The target was a KEOPS complex Pcc1-like subunit from an unclassified Methanoregula, with the sequence: MQIEGTISTTHERAGCVADALRPDNLSSMETRAEGDRVITTISGRQVRSVIATVDDYLMNLAIAEDACSVSPHTAGAGRTRPAGKQEPR

The starting binder was an antibody Fv: VH: EVKLVESGGGLVQPGGSRKLSCAASGFTFSNEAMAWVRQAPGKGPEWVAFITGRSGKEYYADTVTGRFTISRENAKNTLYLEMSSLRSEDTAMYYCARDTFIRRKRIPFDYWGQGTSVTVSS VL: DVVMTQTPLSLPVSLGDQASISCRSSQSLEEGFWSNNLHWYLQKPGQSPKLLIYKVSNRASGVPDRFSGSGSGTDFTLKISRVEAEDLGVYFCSQQFRGRFTFGGGTKLEIK

Backbone model:
Amino acid sequence: MQIEGTISTTHERAGCVADALRPDNLSSMETRAEGDRVITTISGRQVRSVIATVDDYLMNLAIAEDACSVSPHTAGAGRTRPAGKQEPR
Amino acid sequence: EVKLVESGGGLVQPGGSRKLSCAASGFTFSNEAMAWVRQAPGKGPEWVAFITGRSGKEYYADTVTGRFTISRENAKNTLYLEMSSLRSEDTAMYYCARDTFIRRKRIPFDYWGQGTSVTVSS
Amino acid sequence: DVVMTQTPLSLPVSLGDQASISCRSSQSLEEGFWSNNLHWYLQKPGQSPKLLIYKVSNRASGVPDRFSGSGSGTDFTLKISRVEAEDLGVYFCSQQFRGRFTFGGGTKLEIK
């Protein structure tokens, strides 16, 4: 039995986040950016394996988003936009 | 060059509190995830807590959940571990460590500080 | 939690010998998750651990090519083709699983 799940999350720098994640993806994962979204498909033969992969992916996603963070604007007096959050759909 | 320097250790009584600091330099601290890892004498390392960069998401080992708090001051390039309700089993060398994520590689705990010793004894 | 078991606990060698250190996880790492998130560290006497191998087989910067890592599933191996004095110390494996990090208990590489 093949199980497939899709995770879609919203990020200010979605292209950067997707590029940061893709080299670490397993062969069972595909990651792309569409607009402000990062979309990752995860497949596996057992539910436990897919769930564990999702858990580890979400942690990596948070780390990648921070690596893609932009310094606050001098004119913006710090951050005026909320930081992106990793949420399963 | 990456540099991590822990401080704040020492002798503390059971049930007491202690706050550890880790001063970081040589990299963009706010972009990097950080961790505390401890090592009791003669044993392997034990992960304690992990915090992401600017997003500040916190993760804890079950052995410390509810007693320890990881935090960071990105403007000061400093990582903290607040420890409360300390027990004898918390006695260890405490290291801060970097978990870096750069374009093509995530390199977990690629640099560790020299450690600060915490001894919980009556 | 995943338990990481290392064998042997102590590995006496002569300089120039080959050495092989084993790490076994309590859960299979063969399925389509971050299963290759297994790493090796060396802790020399009086020092903090230093990253040696990450993701099973990738050498960290500055690590000589006499070190190699392999394995899959529950069984992972670190090999040293010719042991040098600077290689002596305690070797730890580690992994990340479901947002948690665990380390093995260590293998001490020491002179016969």

The site was a mainly helical face running from target A52 to A67, flanked by A20, D24 and the loop at S69. Heavy CDR-H2 lay over the D66 end, light CDR-L1 and CDR-L3 covered the D56 end, and both chains met at M59.

All structures and outcomes here were computed, and none was measured. Numbering is sequential along each chain. Antibody residues are marked heavy or light, and unmarked residues are the target's. The parent sequence is the best design at the start of each step.

## Step 1: heavy 55 and 103

Carrying heavy S55→N/R103→K, the binder was predicted to attach less firmly. Heavy S55 had hydrogen-bonded to D66 through both backbone and side chain, whereas asparagine only brushed E65 and D66. Heavy 103 had no steady contact either way, so the lost bonds were the likelier cause.

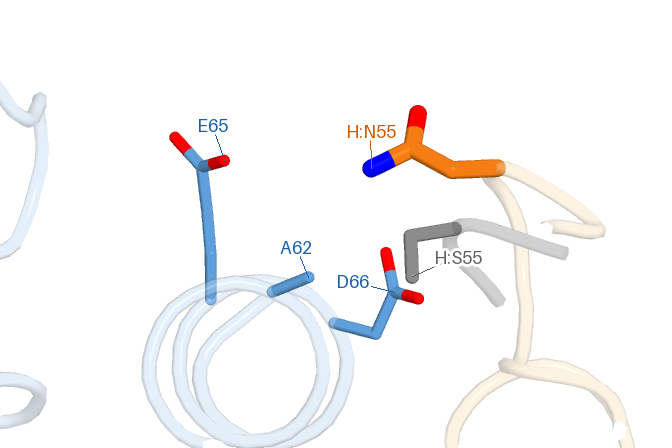
Heavy S55→N is shown with the old side chain in gray, the new one in orange, and target A62, E65 and D66 in blue. Only one of the repeated predictions is pictured each time, with dashes for its possible hydrogen bonds; the text counts only contacts that most of the models share.

## Step 2: light 32 and 101

With light G32→W/F101→W in place, the modelled binder appeared to match the parent sequence. Light 32 lost its backbone hydrogen bond to T53, and light 101 stayed against M59. A new backbone bond between heavy N31 and A67 may have offset the loss. The parent was kept.

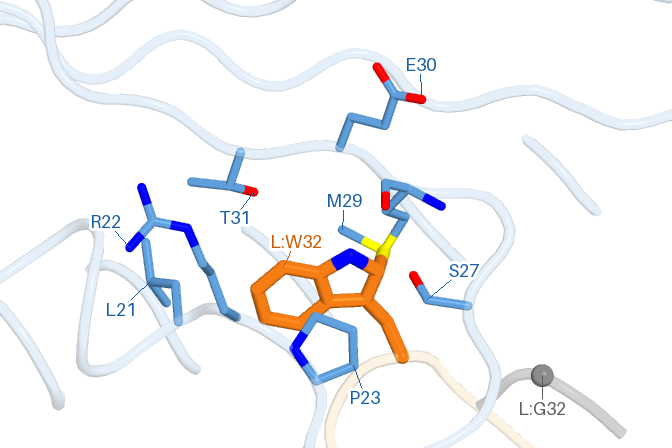
Light G32→W is shown near target S27, M29 and E30, with the old binder laid onto the new pose.

## Step 3: heavy 101 and 103

The heavy F101→Q/R103→W variant was predicted to bind about as well as the parent sequence, which was retained. Heavy F101 had covered A20, I63 and A64. In a shifted pose, glutamine reached A20 and A67, heavy W103 grazed A20, and heavy R54 left S69. This nonpolar patch apparently did not strictly require a ring at heavy 101.

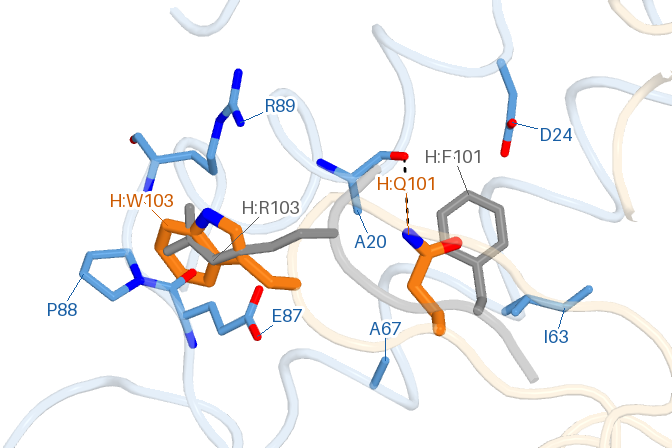
Heavy F101→Q/R103→W is shown with target A20, I63 and A67.

## Step 4: heavy 55 and light 96

The computed outcome of heavy S55→T/light Q96→I was a gain in binding, and both mutations were carried forward. Threonine kept serine's hydrogen bonds to D66 and also packed against it, plausibly thanks to its extra methyl group. Light 96 went from grazing M59 to no steady contact, so any contribution was probably indirect. The pose shifted, bringing heavy N31 against D66.

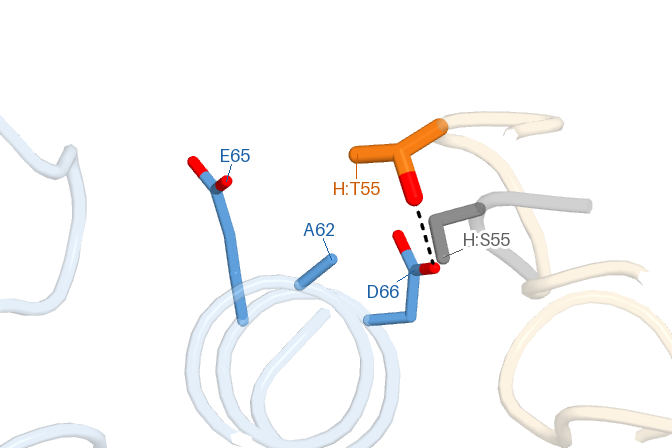
Heavy S55→T is shown with target A62, E65 and D66.

## Step 5: heavy 101 and light 33

The heavy F101→G/light F33→P change seemed to hurt predicted binding. Glycine barely reached I63 and A67, giving up the ring's hold on A20, I63 and A64. Light F33 lay against D24, M29 and D56 in this parent, but proline met only T53. The binder shifted, gaining heavy-chain contacts with A62 and E65, which apparently could not replace two aromatic rings.

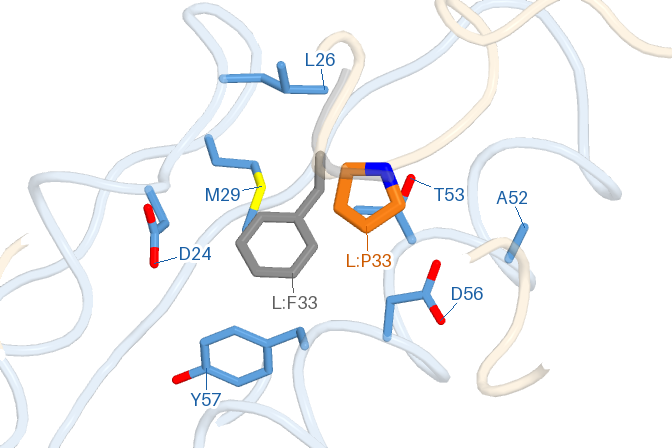
Light F33→P is shown with target D24, M29, T53 and D56.

## Step 6: light 33 and 101

Light F33→R/F101→Y was compared with the parent sequence, and its predicted binding was judged worse. As the pose moved, arginine left D24, M29 and D56 and merely skimmed S28, S49 and T53, forming no salt bridge with either aspartate. Tyrosine at light 101 still met M59, which pointed to light 33 as the likelier problem.

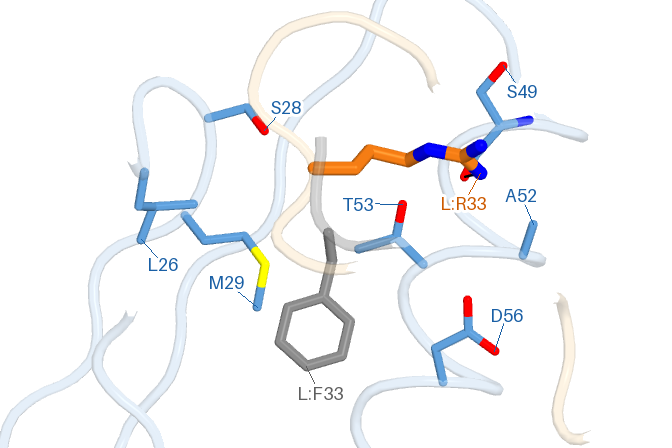
Light F33→R is shown with target S28, M29, S49, T53 and D56.

## Step 7: heavy 102 and light 30

Carrying heavy I102→L/light E30→W, the binder was expected to hold the target less firmly. Light E30 had formed a salt bridge with R45, while tryptophan only brushed Q46, R48 and S49. Neither residue at heavy 102 made steady contact. Losing the charge pair at this basic edge of the site was the simplest explanation.

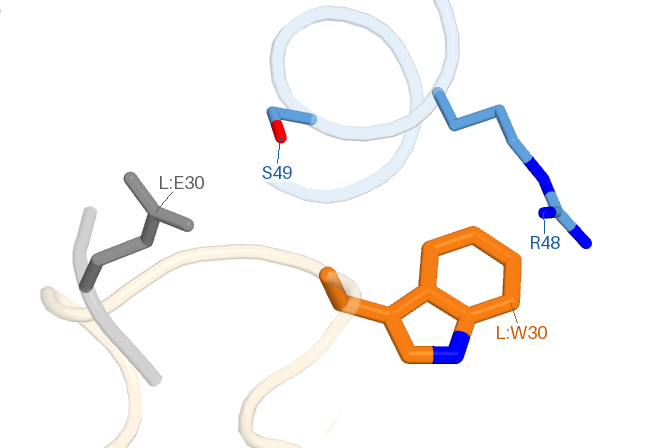
Light E30→W is shown with target R48 and S49, with the old binder laid onto the new pose.

## Step 8: heavy 55 and light 99

With heavy T55→N/light G99→M in place, the modelled binder underperformed the parent sequence. Locally, both mutations looked reasonable. Asparagine kept the D66 contacts and added a hydrogen bond to E65, while methionine kept glycine's backbone bond to D56 and reached D55 and M59. However, the pose shifted, parting heavy R106 from its bond to N60 and heavy N31 from D66. Those losses may have outweighed the gains.

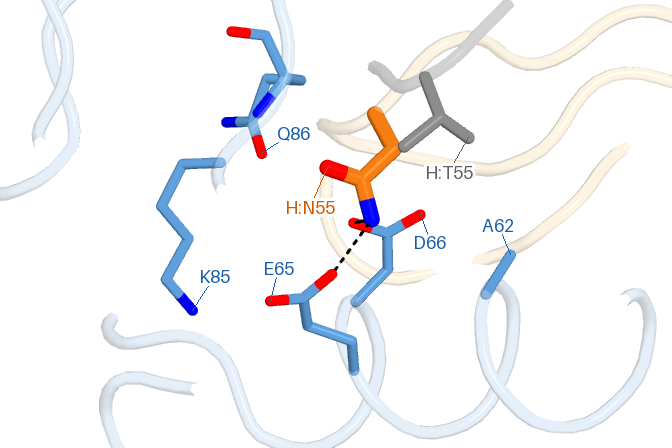
Heavy T55→N is shown with target A62, E65 and D66.

## Step 9: heavy 59 and 101

The heavy Y59→F/F101→I variant was predicted to be a far worse binder than the parent sequence. Heavy 59 stayed on M59 without its hydroxyl, but isoleucine at heavy 101 kept only I63. In the shifted pose, heavy N31 left D66 and heavy R54 left S69. Reach may matter more than hydrophobicity at heavy 101, since phenylalanine and glutamine both extended to A20, while glycine and isoleucine did not.

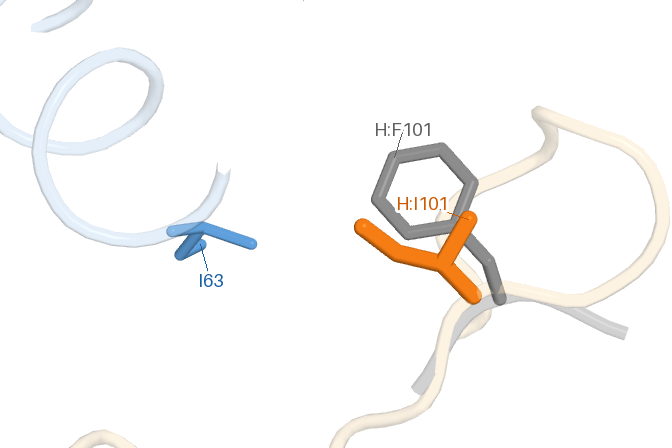
Heavy F101→I is shown with target I63, with the old binder laid onto the new pose.

## Step 10: heavy 104 and light 34

The computed outcome of heavy R104→W/light W34→M was no real change in binding, so the parent stood. Heavy 104 gave up a salt bridge with D19 for glancing contact with D19, A20 and P23. Light 34 exchanged A52, T53 and D56 for D24, and the shifted pose brought heavy T52 onto A62. The contacts did not explain why these losses cost so little.

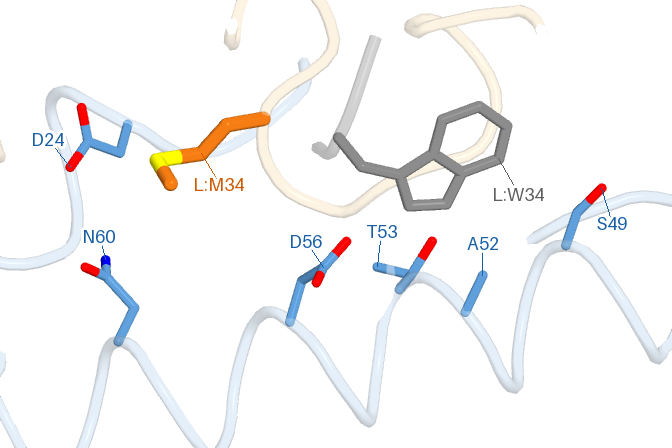
Light W34→M is shown with target D24, A52, T53 and D56.

## Step 11: light 33 and 34

The light F33→Y/W34→V change seemed to do little to predicted binding and was not kept. In a new pose, tyrosine retained D24, M29 and D56, extended to L21, N25, Y57 and N60, and hydrogen-bonded to the L21 backbone and, through its own backbone, to D56. Valine left A52, T53 and D56 for D24 alone. A gain at one position may have cancelled a loss at the other.

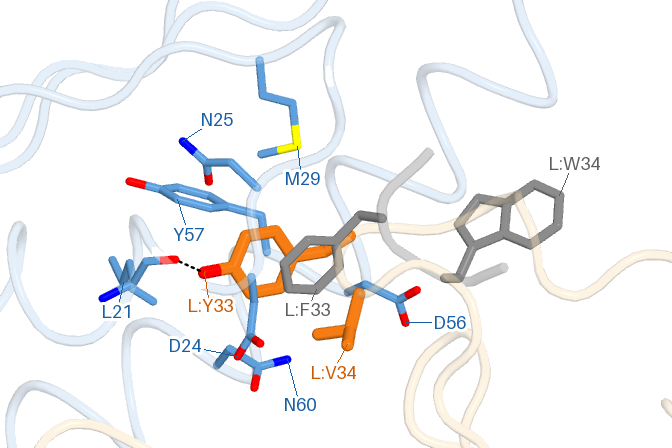
Light F33→Y/W34→V is shown with target L21, D24, M29, D56, Y57 and N60.

## Step 12: heavy 59 and light 33

Set against the parent sequence, heavy Y59→I/light F33→L was judged worse in predicted binding. Heavy 59 still met M59, although light F101 lost its contact there. Leucine at light 33 only skimmed L26, A52, T53 and D56, suggesting that an aliphatic side chain filled the space between D24, M29 and D56 less well than a broad ring.

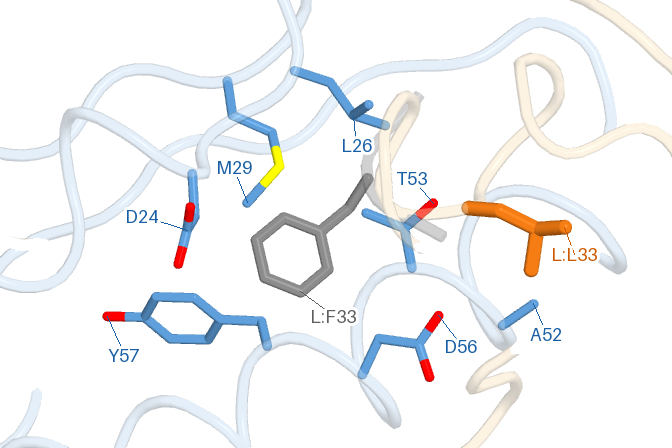
Light F33→L is shown with target D24, L26, M29 and D56.

## Step 13: heavy 53 and light 33

Carrying heavy G53→R/light F33→H, the binder was predicted to attach far less firmly, and it could not be placed reliably on the target. Heavy G53 had hydrogen-bonded to D66 through its backbone, so arginine may have crowded that close approach. Histidine also offered M29 a smaller, more polar ring. Without a dependable structure, both explanations remained speculative.

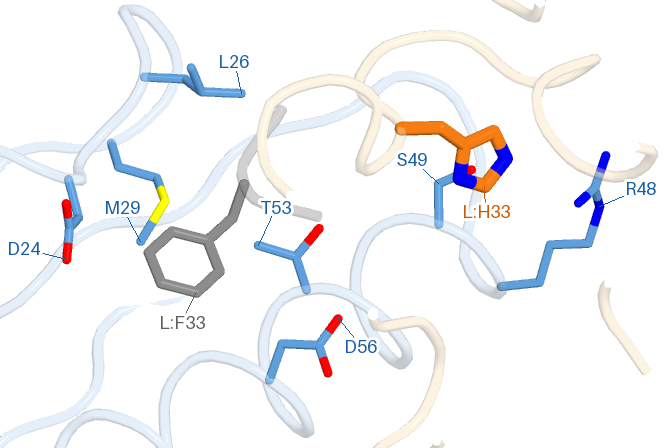
Light F33→H is shown with target D24, M29 and D56, with the variant laid onto the earlier design's pose.

## Step 14: heavy 102 and light 99

With heavy I102→D/light G99→T in place, the modelled binder outbound the parent sequence and replaced it. Threonine kept the backbone bond to D56 and added packing against D55 and M59, while heavy T52 gained A62. Heavy 102 remained without steady contact. Methionine had made the same contacts at light 99 in step 8, so threonine's compactness may have mattered, or the accompanying mutations may have made the difference.

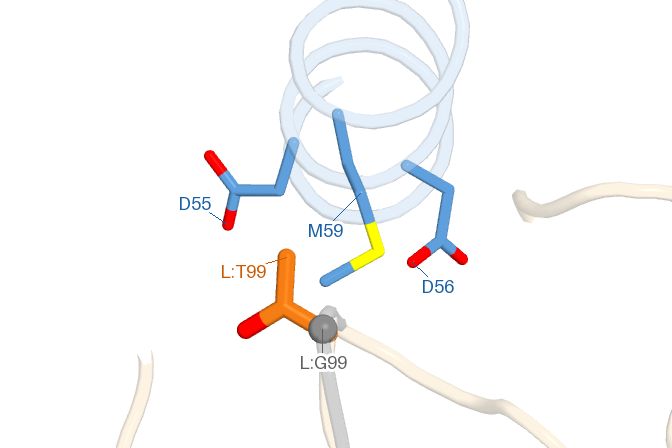
Light G99→T is shown with target D55, D56 and M59.

## Step 15: light 33 and 38

The light F33→Y/L38→V variant was predicted to be a better binder and became the parent sequence. Light F33 had by now only been grazing L26, S49 and T53. Tyrosine settled against M29, D56, Y57 and N60 and hydrogen-bonded to N60, its ring and hydroxyl plausibly suiting this partly polar surface.

The pose shifted, and light W34, which step 11 had replaced, gained a hydrogen bond to D56. Light I96 reached M59, while heavy R104 left D19 and light R98 lost its backbone bond to D56. Light 38 made no steady contact, but it could have helped by reshaping the loop.

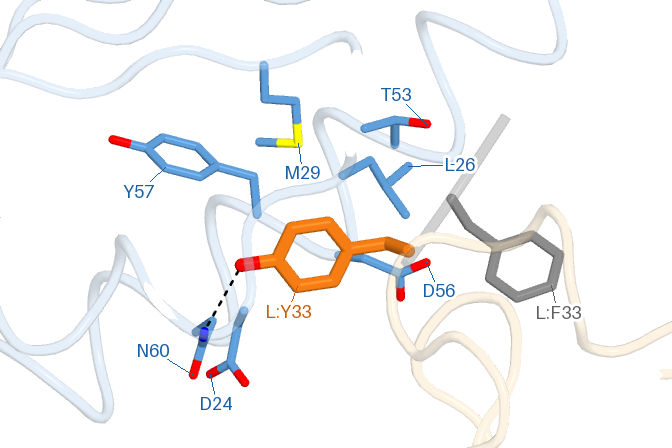
Light F33→Y is shown with target M29, D56, Y57 and N60.

## Step 16: heavy 31 and light 32

The computed outcome of heavy N31→G/light G32→S was no real change in binding, and neither mutation was kept. Both positions were peripheral before and after, heavy 31 near D66 and A67 and light 32 near L26. In the shifted pose, heavy T28 gained V70 while heavy T55 lost A62 and E65, perhaps an even trade.

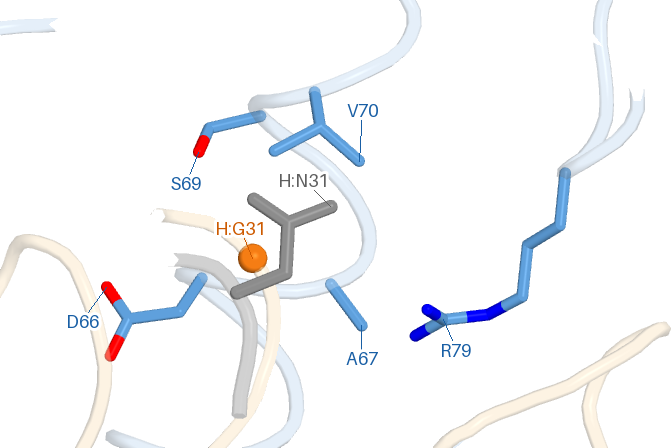
Heavy N31→G is shown with target D66, A67, S69 and V70.

## Step 17: heavy 57 and light 32

The heavy K57→R/light G32→S change seemed to leave predicted binding where it was, and the parent stayed. Arginine rested on A62 as lysine had, consistent with either long side chain serving, and light 32 still only brushed L26. Light Y33 gained D24, and light W34 met M59 as light I96 left it.

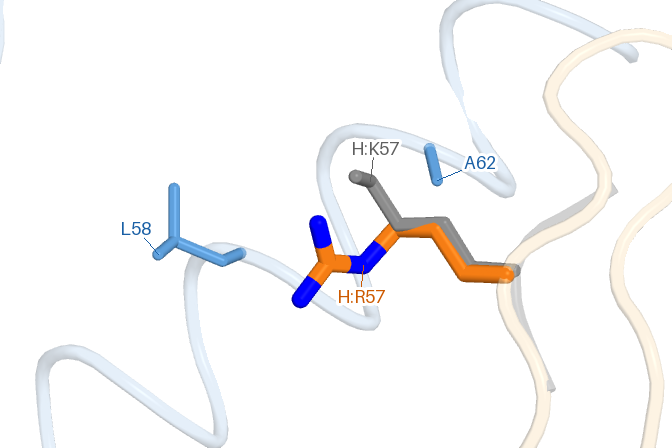
Heavy K57→R is shown with target L58 and A62.

## The best design

The best design came from step 15 and carried heavy S55→T/I102→D and light F33→Y/L38→V/Q96→I/G99→T. It was predicted to bind far better than the starting antibody, with a confidently modelled interface.

Its sequence was: VH: EVKLVESGGGLVQPGGSRKLSCAASGFTFSNEAMAWVRQAPGKGPEWVAFITGRTGKEYYADTVTGRFTISRENAKNTLYLEMSSLRSEDTAMYYCARDTFDRRKRIPFDYWGQGTSVTVSS VL: DVVMTQTPLSLPVSLGDQASISCRSSQSLEEGYWSNNVHWYLQKPGQSPKLLIYKVSNRASGVPDRFSGSGSGTDFTLKISRVEAEDLGVYFCSQIFRTRFTFGGGTKLEIK

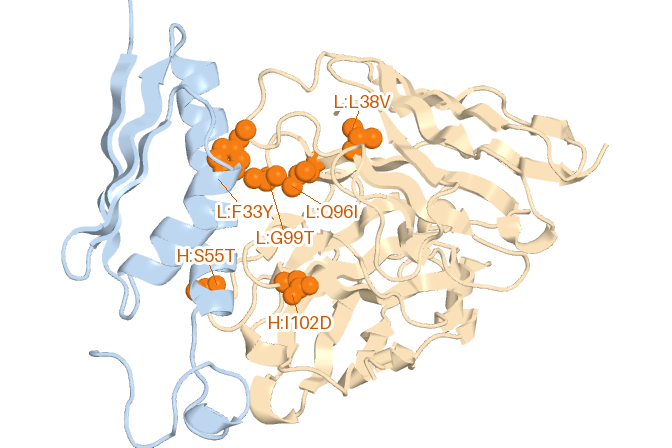
The whole final complex is shown with the target in pale blue, the binder in pale orange, and the side chains that differ from the start as orange spheres.

## What this target wants

The predictions favored hydrogen bonds to two aspartates, with nonpolar packing between them. D66 was held by the backbone of heavy 53 to 55, best with glycine at heavy 53 and threonine at heavy 55. D56 was held by light W34 and the backbone of light T99, whose small side chain added packing. Between them, heavy F50, heavy Y59 and light F101 enclosed M59 with aromatic rings.

On the flanks, the models favored tyrosine at light 33 against M29, Y57 and N60, preferably with light W34 beside it, and a side chain at heavy 101 able to reach A20. Light K55 paired with D24 in both the starting and final designs.

The predictions argued against proline, arginine, leucine or histidine at light 33, glycine or isoleucine at heavy 101, arginine at heavy 53, asparagine at heavy 55, and tryptophan in place of light E30. Because every mutation came with a partner, these preferences remain inferences from pairs.